The target is adenylosuccinate lyase from Pedobacter, possibly a single domain of it: MNHDKPALLAALRVKLSKKKIDHLAEMAAAGYAAGDVFELCFHDEQQVAFRAAWILENIFIRYPDRFSAVTDAFLSRFHEQQNASARRHFAKILSLLSRPASVSAHALHFDGEAGQRLVSTVFDWLIDETVAVAVKAHCLQILANLASRQLWIAEELRQTIAYLQDRESIAFFGKARQVLRQLGKNAATA
The binder is a 64-residue minibinder, and its starting sequence is the first template: MVKELVKRYMRFYMKNGKDDKLARKFYYENTKDFTEEQQDEAINLIIEALMYIEFLEEFLKEWD

This is the structural model for those sequences.
Amino acid sequence: MNHDKPALLAALRVKLSKKKIDHLAEMAAAGYAAGDVFELCFHDEQQVAFRAAWILENIFIRYPDRFSAVTDAFLSRFHEQQNASARRHFAKILSLLSRPASVSAHALHFDGEAGQRLVSTVFDWLIDETVAVAVKAHCLQILANLASRQLWIAEELRQTIAYLQDRESIAFFGKARQVLRQLGKNAATA
Amino acid sequence: MVKELVKRYMRFYMKNGKDDKLARKFYYENTKDFTEEQQDEAINLIIEALMYIEFLEEFLKEWD
Repeated sequence: MNHDKPALLAALRVKLSKKKIDHLAEMAAAGYAAGDVFELCFHDEQQVAFRAAWILENIFIRYPDRFSAVTDAFLSRFHEQQNASARRHFAKILSLLSRPASVSAHALHFDGEAGQRLVSTVFDWLIDETVAVAVKAHCLQILANLASRQLWIAEELRQTIAYLQDRESIAFFGKARQVLRQLGKNAATA
Repeated sequence: MVKELVKRYMRFYMKNGKDDKLARKFYYENTKDFTEEQQDEAINLIIEALMYIEFLEEFLKEWD
């Protein structure tokens, strides 16, 4: 069943029951074009953008071949995401796309000025006191994954963790320990 | 044992008004004998639980 973008937008605007939430994700991940869902992630209506980002994450997980159509756009426009709830799903997707094999396949987005902008955005989210701890946990993982590409990332990440450590939850502190361990292993084998 | 700890942690966290300081104390007191692997598993499960709570809270804002 093919749905056009206006139909998708209308479905995302209505109130959703829990059962409709599960059904919508299944239908949207199977039926809507990944490009249309991705564009709606930047919609001015906050609930539309949030729910589109949630569906986009489901497309990524369930139908990675269909997500591949938007990977380049996702990486290039990651810095444009201002919706706090959509950032949660964007940070999750990027944490998976920052794995070494994916980084190598999309090197243009992780190197040079584009890579610097992406990393700067993730650091901005990490230090922003209004950003939820689960998003910060993904930010920590993203930066640890990308640290092997540029040594300054590891140094900045260590300093940022030290600055934030006494102000954050056990989820943050526990994740920070994992990524500091990852950074130590990378340095030892480099 | 790790899943049971995480359930107790999340119940404590929610019951105590999501107080990070109290929850952190509870976590440390109840995981002293965890291995590094068990610590990592517990933290990952807590992060996932927080993701779900925040997602549901946002989805339910317009439930009524």
Every structure, contact and binding outcome described here is computed by a model, and none has been measured.

The first design carries two substitutions, Tyr9 to Asp and Ile47 to Val. In the template, Tyr9 on binder helix 1 lies against the target's Ile170, and Ile47 on helix 3 sits among the target's Ala134, Ala137 and Lys175. The design is less likely to bind, by the model, so the template stays. Asp9 finds no lasting contact, and Val47 keeps only Ala137. A small, charged Asp probably cannot replace an aromatic ring against isoleucine.

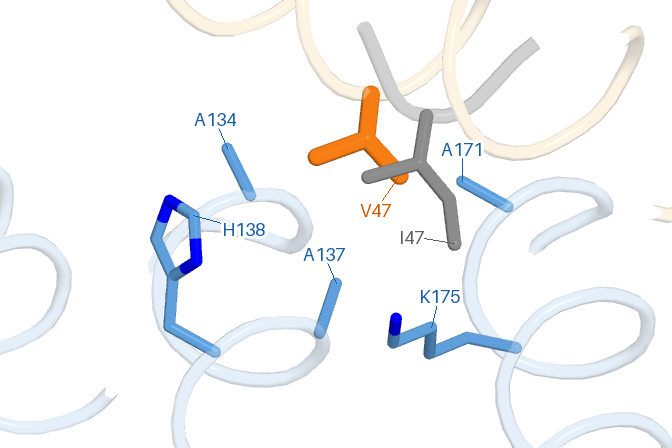
Ile47 to Val, with the old side chain in gray, the new one in orange and the target's residues, including Ala134, Ala137 and Lys175, in blue. These views use one predicted model apiece and draw its polar contacts as dashes; only those that persist from model to model count as bonds in the text.

The next design makes four substitutions on helix 3: Asp40 to Glu, Ile43 to Thr, Glu54 to Lys and Phe59 to Leu. Asp40 pairs with the target's Arg181, Ile43 rests on Ile170 and Gly174, Glu54 lies along Arg88, and Phe59 fills a patch formed by Leu16, Ile21, Phe50, Arg51 and Trp54. The set is computed to be strongly unfavorable, and the template is unchanged. The model cannot place this binder reliably, so there are no new contacts to interpret. Lys54 would bring positive charge towards Arg88, which may contribute.

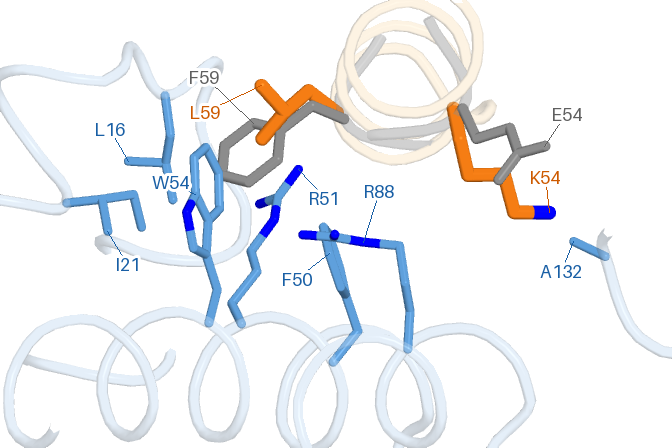
Phe59 to Leu and Glu54 to Lys, drawn with the target's Phe50, Trp54 and Arg88.

Now Phe55 becomes Leu and Glu62 becomes Gly, both on helix 3. Phe55 lies against the target's Ile21, Phe50, Trp54 and His89, while the backbone of Glu62 hydrogen-bonds to Lys15. This design is more likely to bind, by the model, and becomes the template with Leu55 and Gly62. Leu55 retains Phe50 and Trp54, and Gly62 has only light contact with the target. Since the listed contacts shrink, they do not explain the gain.

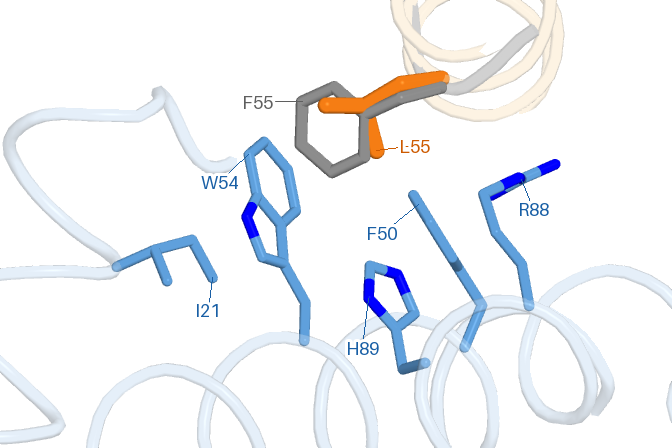
Phe55 to Leu, drawn with the target's Ile21, Phe50, Trp54 and His89.

Two more helix 3 substitutions follow: Gln39 to Met and Glu58 to Leu. Gln39 only grazes the target's Arg177. Glu58 hydrogen-bonds to Gln47 and Ser85 and also lies against Phe50. The pair is computed to be unfavorable, and the template stands. Met39 grazes Arg177 just as before. Leu58 still covers Phe50 and Ser85 but loses the hydrogen bonds, a likely cost because its side chain cannot form them.

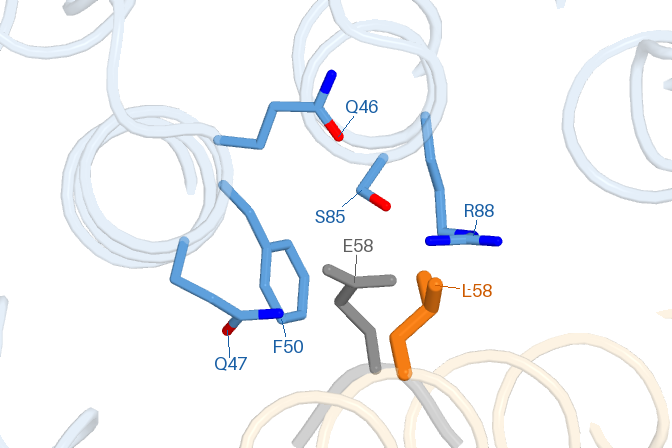
Glu58 to Leu, drawn with the target's Gln47, Phe50 and Ser85.

In the following design, Glu36 becomes Asp, Ile47 becomes His and Lys61 becomes Arg, all on helix 3. Glu36 forms a salt bridge with the target's Arg181, Ile47 touches Ala137, Ala171 and Lys175, and Lys61 only skims Gln47. The design is far less likely to bind, by the model, and is not carried forward. Asp36 loses Arg181, His47 reaches the backbone of Ala171 but leaves Ala137 and Lys175, and Arg61 skims Ser85. Asp keeps the charge of Glu but is shorter, so it may fall short of Arg181.

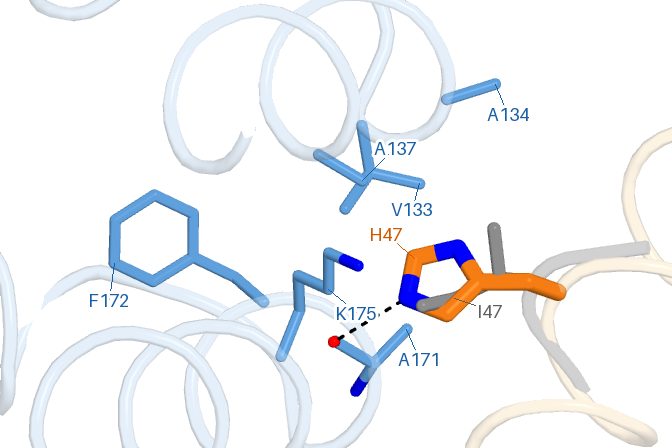
Ile47 to His, drawn with the target's Ala137, Ala171 and Lys175.

Helix 3 changes again with Met51 to Asp, Glu54 to Asn and Leu55 to Phe. Met51 and Glu54 both make slight contact around the target's Arg88, and Leu55 covers Phe50 and Trp54. The set is computed to be favorable, and all three substitutions enter the template. Asp51 forms salt bridges with Arg88 and Lys92 and a hydrogen bond with His138. Asn54 still makes only slight contact, while Phe55 again spans Ile21, Phe50, Trp54 and His89, and adds Arg88. Negative charge between two positive residues plausibly helps, though the three changes are not separated.

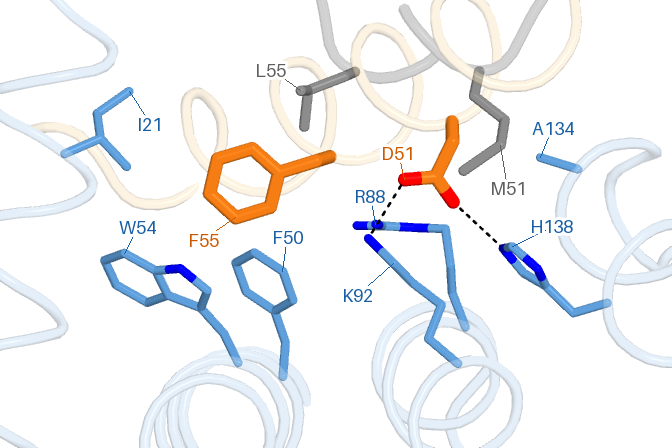
Leu55 to Phe and Met51 to Asp, drawn with the target's Phe50, Trp54, Arg88, Lys92 and His138.

The next substitutions are Tyr9 to Val on helix 1, Gly62 to Val at the end of helix 3, and Trp63 to Asp in the loop after it. Tyr9 covers the target's Ile170, the backbone of Gly62 hydrogen-bonds to Arg51, and Trp63 has a faint contact with Arg51. By the model, binding becomes far less likely, and the template holds. Val9 scarcely meets Ile170, Val62 loses the hydrogen bond, and Asp63 moves onto Gln47. Binder residues Tyr28 and Ile43 also leave Ile170. The smaller Val9 may leave that isoleucine poorly covered.

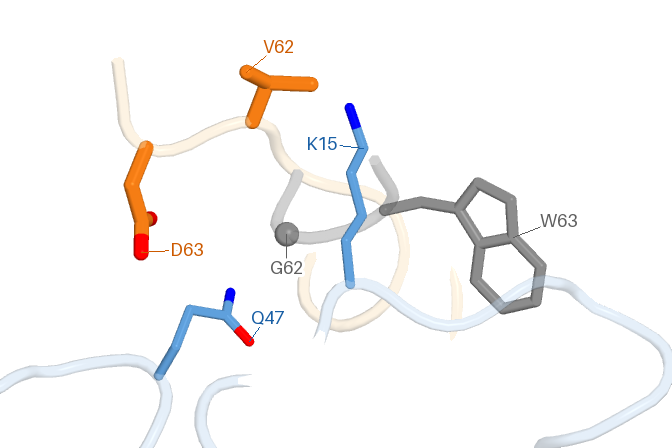
Gly62 to Val and Trp63 to Asp, with the old binder laid onto the new pose and the target's Lys15 and Gln47 drawn.

Phe55 to Leu returns, this time with Glu58 to Ile. In the template, Phe55 spans the target's Ile21, Phe50, Trp54, Arg88 and His89, and Glu58 hydrogen-bonds to Gln47 and Ser85. The pair is computed to be strongly unfavorable and is dropped. Leu55 gives up Ile21 and His89. Ile58 still covers Phe50 and Ser85 without any hydrogen bond, and Asp51 loses Lys92 and His138. A hydrocarbon side chain at 58 probably leaves polar partners unsatisfied.

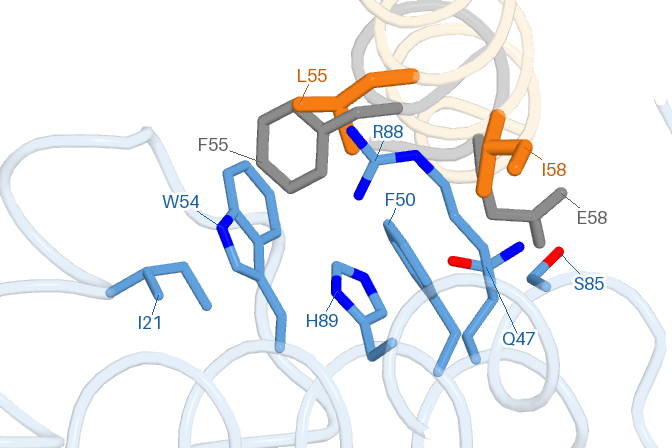
Phe55 to Leu and Glu58 to Ile, drawn with the target's Gln47, Phe50, Trp54, Ser85 and His89.

Four substitutions come next: Arg24 to Trp on helix 2, and Glu36 to Arg, Phe55 to Val and Glu58 to Arg on helix 3. Arg24 lies on the target's Ile170, Glu36 pairs with Arg181, Phe55 fills its aromatic patch, and Glu58 bonds to Gln47 and Ser85. The design is far less likely to bind, by the model, so the template remains. Trp24 spreads over Ser169, Ile170 and Phe173, Val55 keeps only Trp54 and Arg88, and Arg58 still bonds to both partners. Arg36 sits beside Arg181, where two positive charges probably repel.

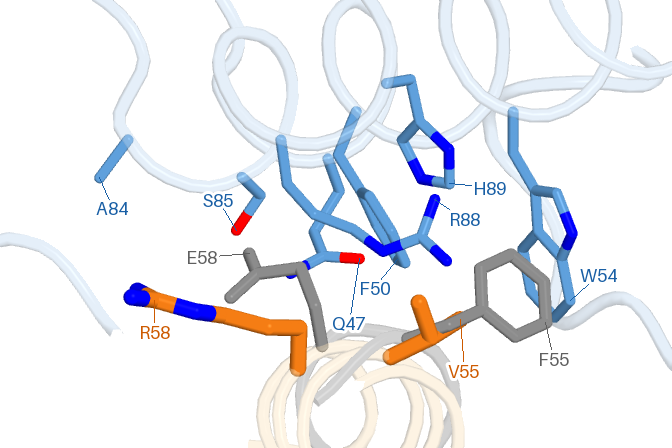
Glu58 to Arg and Phe55 to Val, drawn with the target's Gln47, Phe50, Trp54, Ser85 and Arg88.

Another set of four joins Asp20 to Leu on helix 2 with Asp51 to Tyr, Phe55 to Tyr and Glu58 to Leu on helix 3. Asp20 rests on the target's Ser169, Asp51 bridges Arg88 and Lys92, Phe55 covers the aromatic patch, and Glu58 bonds to Gln47 and Ser85. Together they are computed to be strongly unfavorable, and the template is kept. Leu20 stays on Ser169, and Tyr55 keeps Phe50, Trp54 and His89. Tyr51 gains hydrogen bonds to Glu57 and His89, but Leu58 finds no stable partner. Uncharged Tyr51 cannot form the lost salt bridges, a likely part of the penalty.

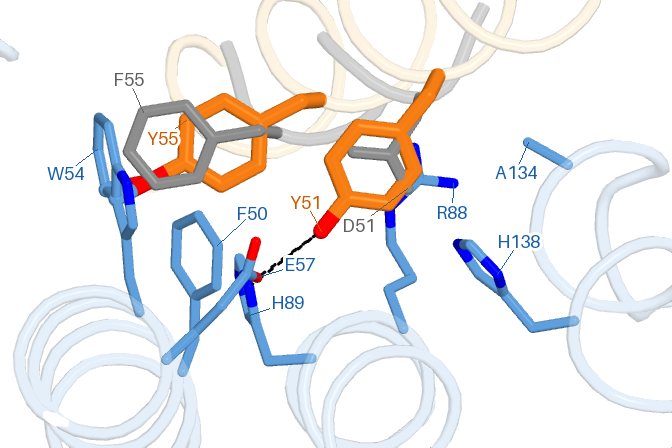
Asp51 to Tyr and Phe55 to Tyr, drawn with the target's Phe50, Trp54, Glu57, Arg88 and His89.

Asp20 to Gly on helix 2 is then paired with Ile43 to Pro on helix 3. Asp20 rests on the target's Ser169, and Ile43 on Ile170 and Gly174. This design is far less likely to bind, by the model, and the template does not change. Gly20 touches nothing steadily, and Pro43 keeps Gly174 but loses Ile170. Proline commonly disturbs helices, which may be why contacts elsewhere on helix 3 weaken too.

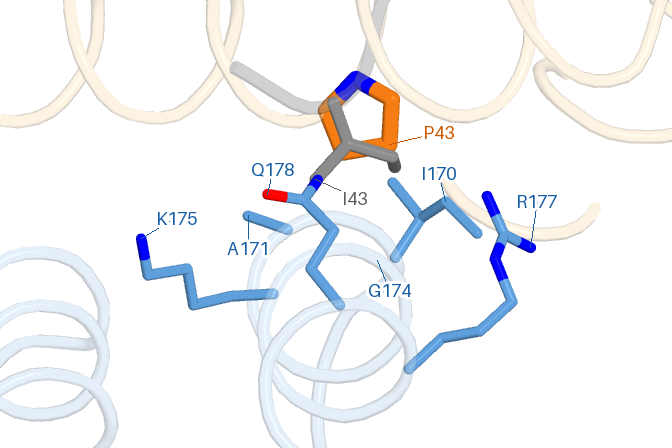
Ile43 to Pro, drawn with the target's Ile170, Gly174 and Gln178.

Helix 3 next takes Asp40 to Ala, Ile47 to His, Asn54 to Leu and Glu58 to Ser. Asp40 pairs with the target's Arg181, Ile47 touches Ala137 and Lys175, Asn54 makes slight contact near Arg88, and Glu58 bonds to Gln47 and Ser85. The combination is computed to be strongly unfavorable and goes no further. Ala40 hardly meets Gln178, His47 keeps only Ala137, Leu54 settles on Arg88 and Ala132, and Ser58 retains a bond to Ser85. Ala40 has no charge to offer Arg181, and binder residue Glu36 loses that arginine as well.

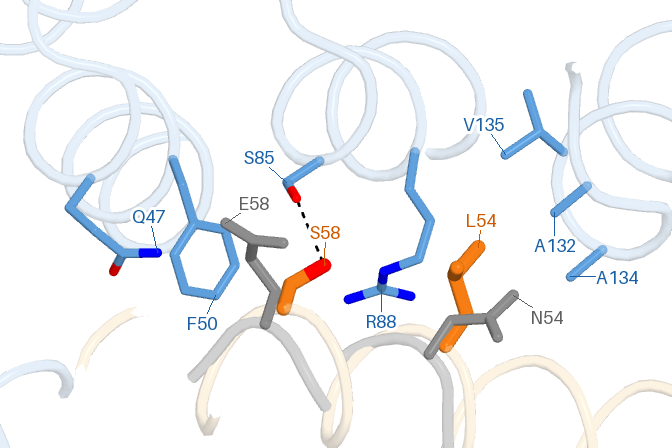
Glu58 to Ser and Asn54 to Leu, drawn with the target's Gln47, Phe50, Ser85, Arg88 and Ala132.

Asp40 to Thr and Asn44 to His, neighbors on helix 3, form the next pair. Asp40 touches the target's Gln178 and pairs with Arg181, while Asn44 hydrogen-bonds to Gln178. The design is less likely to bind, by the model, and the template stays in place. Thr40 still touches Gln178 but cannot form the salt bridge, and His44 makes no steady contact. Losing both polar links is a plausible reason.

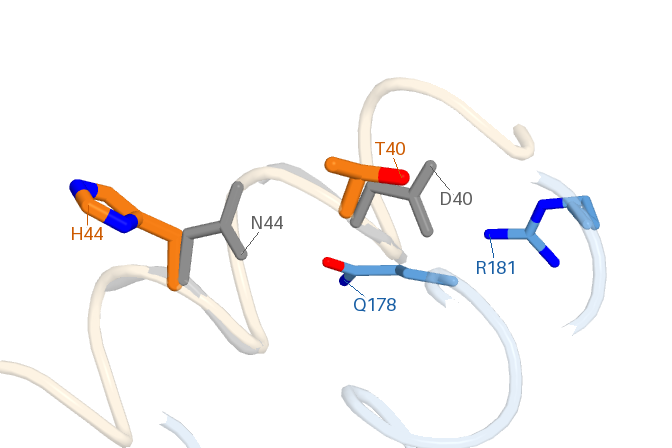
Asp40 to Thr and Asn44 to His, drawn with the target's Gln178 and Arg181.

Arg24 to Lys on helix 2 now accompanies Glu36 to Asn and Ile43 to Leu on helix 3. Arg24 lies on the target's Ile170, Glu36 pairs with Arg181, and Ile43 covers Ile170 and Gly174. The set is computed to be strongly unfavorable, leaving the template as it was. Lys24 and Leu43 keep the contacts of their predecessors. Asn36 loses Arg181 and merely grazes Arg177, probably because it lacks the charge for a salt bridge.

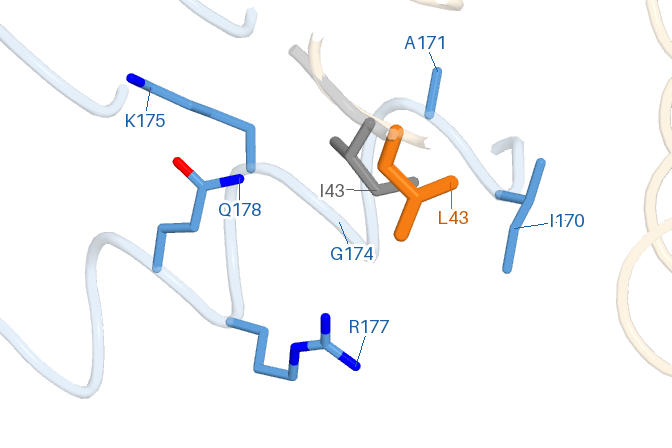
Ile43 to Leu, drawn with the target's Ile170, Ala171 and Gly174.

Three helix 3 substitutions follow: Glu36 to Leu, Phe55 to Tyr and Glu58 to Trp. Glu36 pairs with the target's Arg181, Phe55 covers the aromatic patch, and Glu58 bonds to Gln47 and Ser85. The design is less likely to bind, by the model, and the template persists. Leu36 still lies on Arg181 without a salt bridge, and Tyr55 touches Lys18, Phe50 and Trp54. Trp58 spreads over Gln46, Phe50, Ala84 and Ser85, keeping a backbone bond to Gln47. The added bulk may not repay the lost polar links.

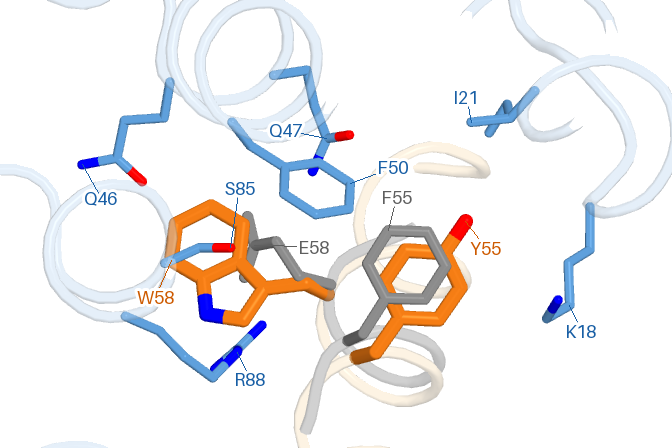
Glu58 to Trp and Phe55 to Tyr, drawn with the target's Lys18, Gln46, Phe50 and Ser85.

The next four are Arg24 to Lys on helix 2 and Glu48 to Asp, Asp51 to Glu and Glu58 to Asp on helix 3. Arg24 lies on the target's Ile170, Glu48 has no steady contact, Asp51 bridges Arg88 and Lys92, and Glu58 bonds to Gln47 and Ser85. The set is computed to be favorable, and all four enter the template. Lys24 adds a hydrogen bond to the backbone of Glu168, and Asp48 still touches nothing steadily. Glu51 keeps His138 but gives up both salt bridges, while Asp58 keeps Ser85 and gains a salt bridge with Arg88. That new charge pairing may help, but no substitution is isolated.

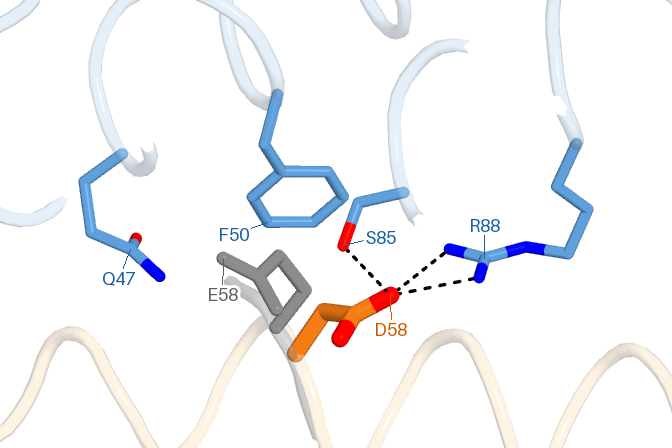
Glu58 to Asp, drawn with the target's Gln47, Phe50, Ser85 and Arg88.

Glu36 to Lys and Ile47 to Leu are then tried together on helix 3. Glu36 pairs with the target's Arg181, and Ile47 nestles among Ala134, Ala137, Ala171 and Lys175. By the model, the design is about as likely to bind as the template, which is retained. Lys36 lies beside Arg181 despite the matching charge, and Leu47 trades Ala134 for Val133. Leu is about the size of Ile and just as greasy, so its similar fit is unsurprising; the tolerance of Lys36 is not explained.

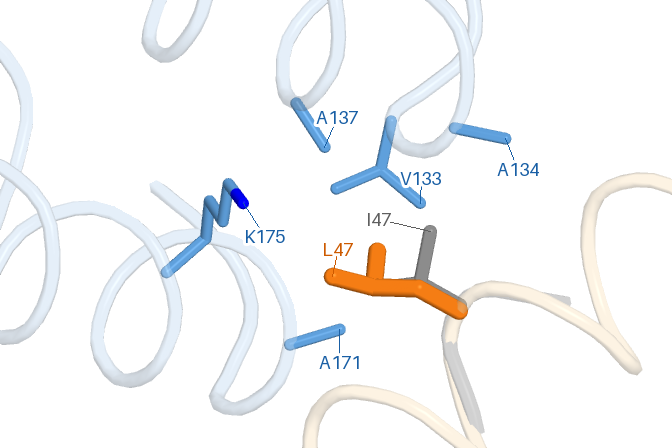
Ile47 to Leu, drawn with the target's Val133, Ala134, Ala137, Ala171 and Lys175.

Glu36 to Tyr, Asn44 to Asp, Glu51 to Asp and Asn54 to Ser make up the next design, all on helix 3. Glu36 pairs with the target's Arg181, Asn44 bonds to Gln178, Glu51 bonds to His138, and Asn54 lies on Arg88. The set is computed to be unfavorable, and the template is not replaced. Asp44 keeps Gln178, Ser54 keeps Arg88, and Asp51 regains a salt bridge with Lys92. Tyr36 makes no steady contact, so the lost pairing with Arg181 is a plausible cost.

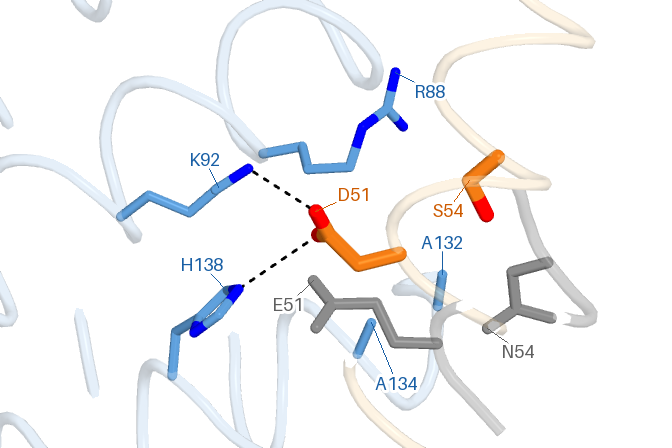
Glu51 to Asp and Asn54 to Ser, drawn with the target's Arg88, Lys92, Ala134 and His138.

That was the last trial. The overall best is the design that brought in Lys24, Asp48, Glu51 and Asp58, on top of the earlier Asn54 and Gly62, with Phe55 as at the start. By the model it is far more likely to bind than the starting design. Its sequence is: MVKELVKRYMRFYMKNGKDDKLAKKFYYENTKDFTEEQQDEAINLIIDALEYINFLEDFLKGWD

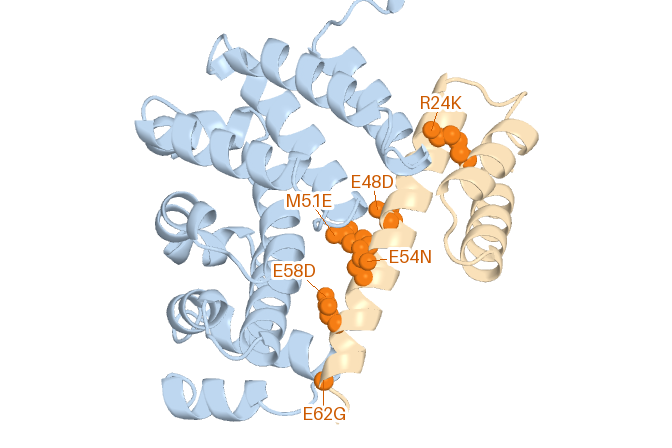
The whole final complex, with the target in pale blue, the binder in pale orange and the side chains that differ from the start as orange spheres.

What the predictions favor is a helix 3 that alternates greasy and acidic contacts, supported by helices 1 and 2. Near the target's Arg181, Asp40 and Glu36 supply negative charge. Every replacement tried at 40 came in a less favorable set, as did most at 36, though Lys36 alongside Leu47 was predicted to be neutral. Position 44 seems to want a polar side chain that reaches Gln178.

Around the target's alanines and Lys175, position 47 suits Ile, perhaps Leu; Val and His came in weaker sets. Ile43 and Tyr9 cover Ile170, where proline at 43 and a small or charged residue at 9 look best avoided. At 55 and 59, Phe suits the patch around Phe50 and Trp54. Leu55 remains open, since it appeared in both a favorable and an unfavorable pair.

Near Arg88, Lys92 and His138, an acid at 51 is favored over Met or Tyr, with Asp and Glu not cleanly separated. Position 58 gives the most consistent lesson: Glu or Asp, which can bond to Ser85, is favored, while Leu, Ile, Trp, Ser and Arg all appeared in less favorable designs. Because nearly every result comes from combined substitutions, these are preferences to test one at a time.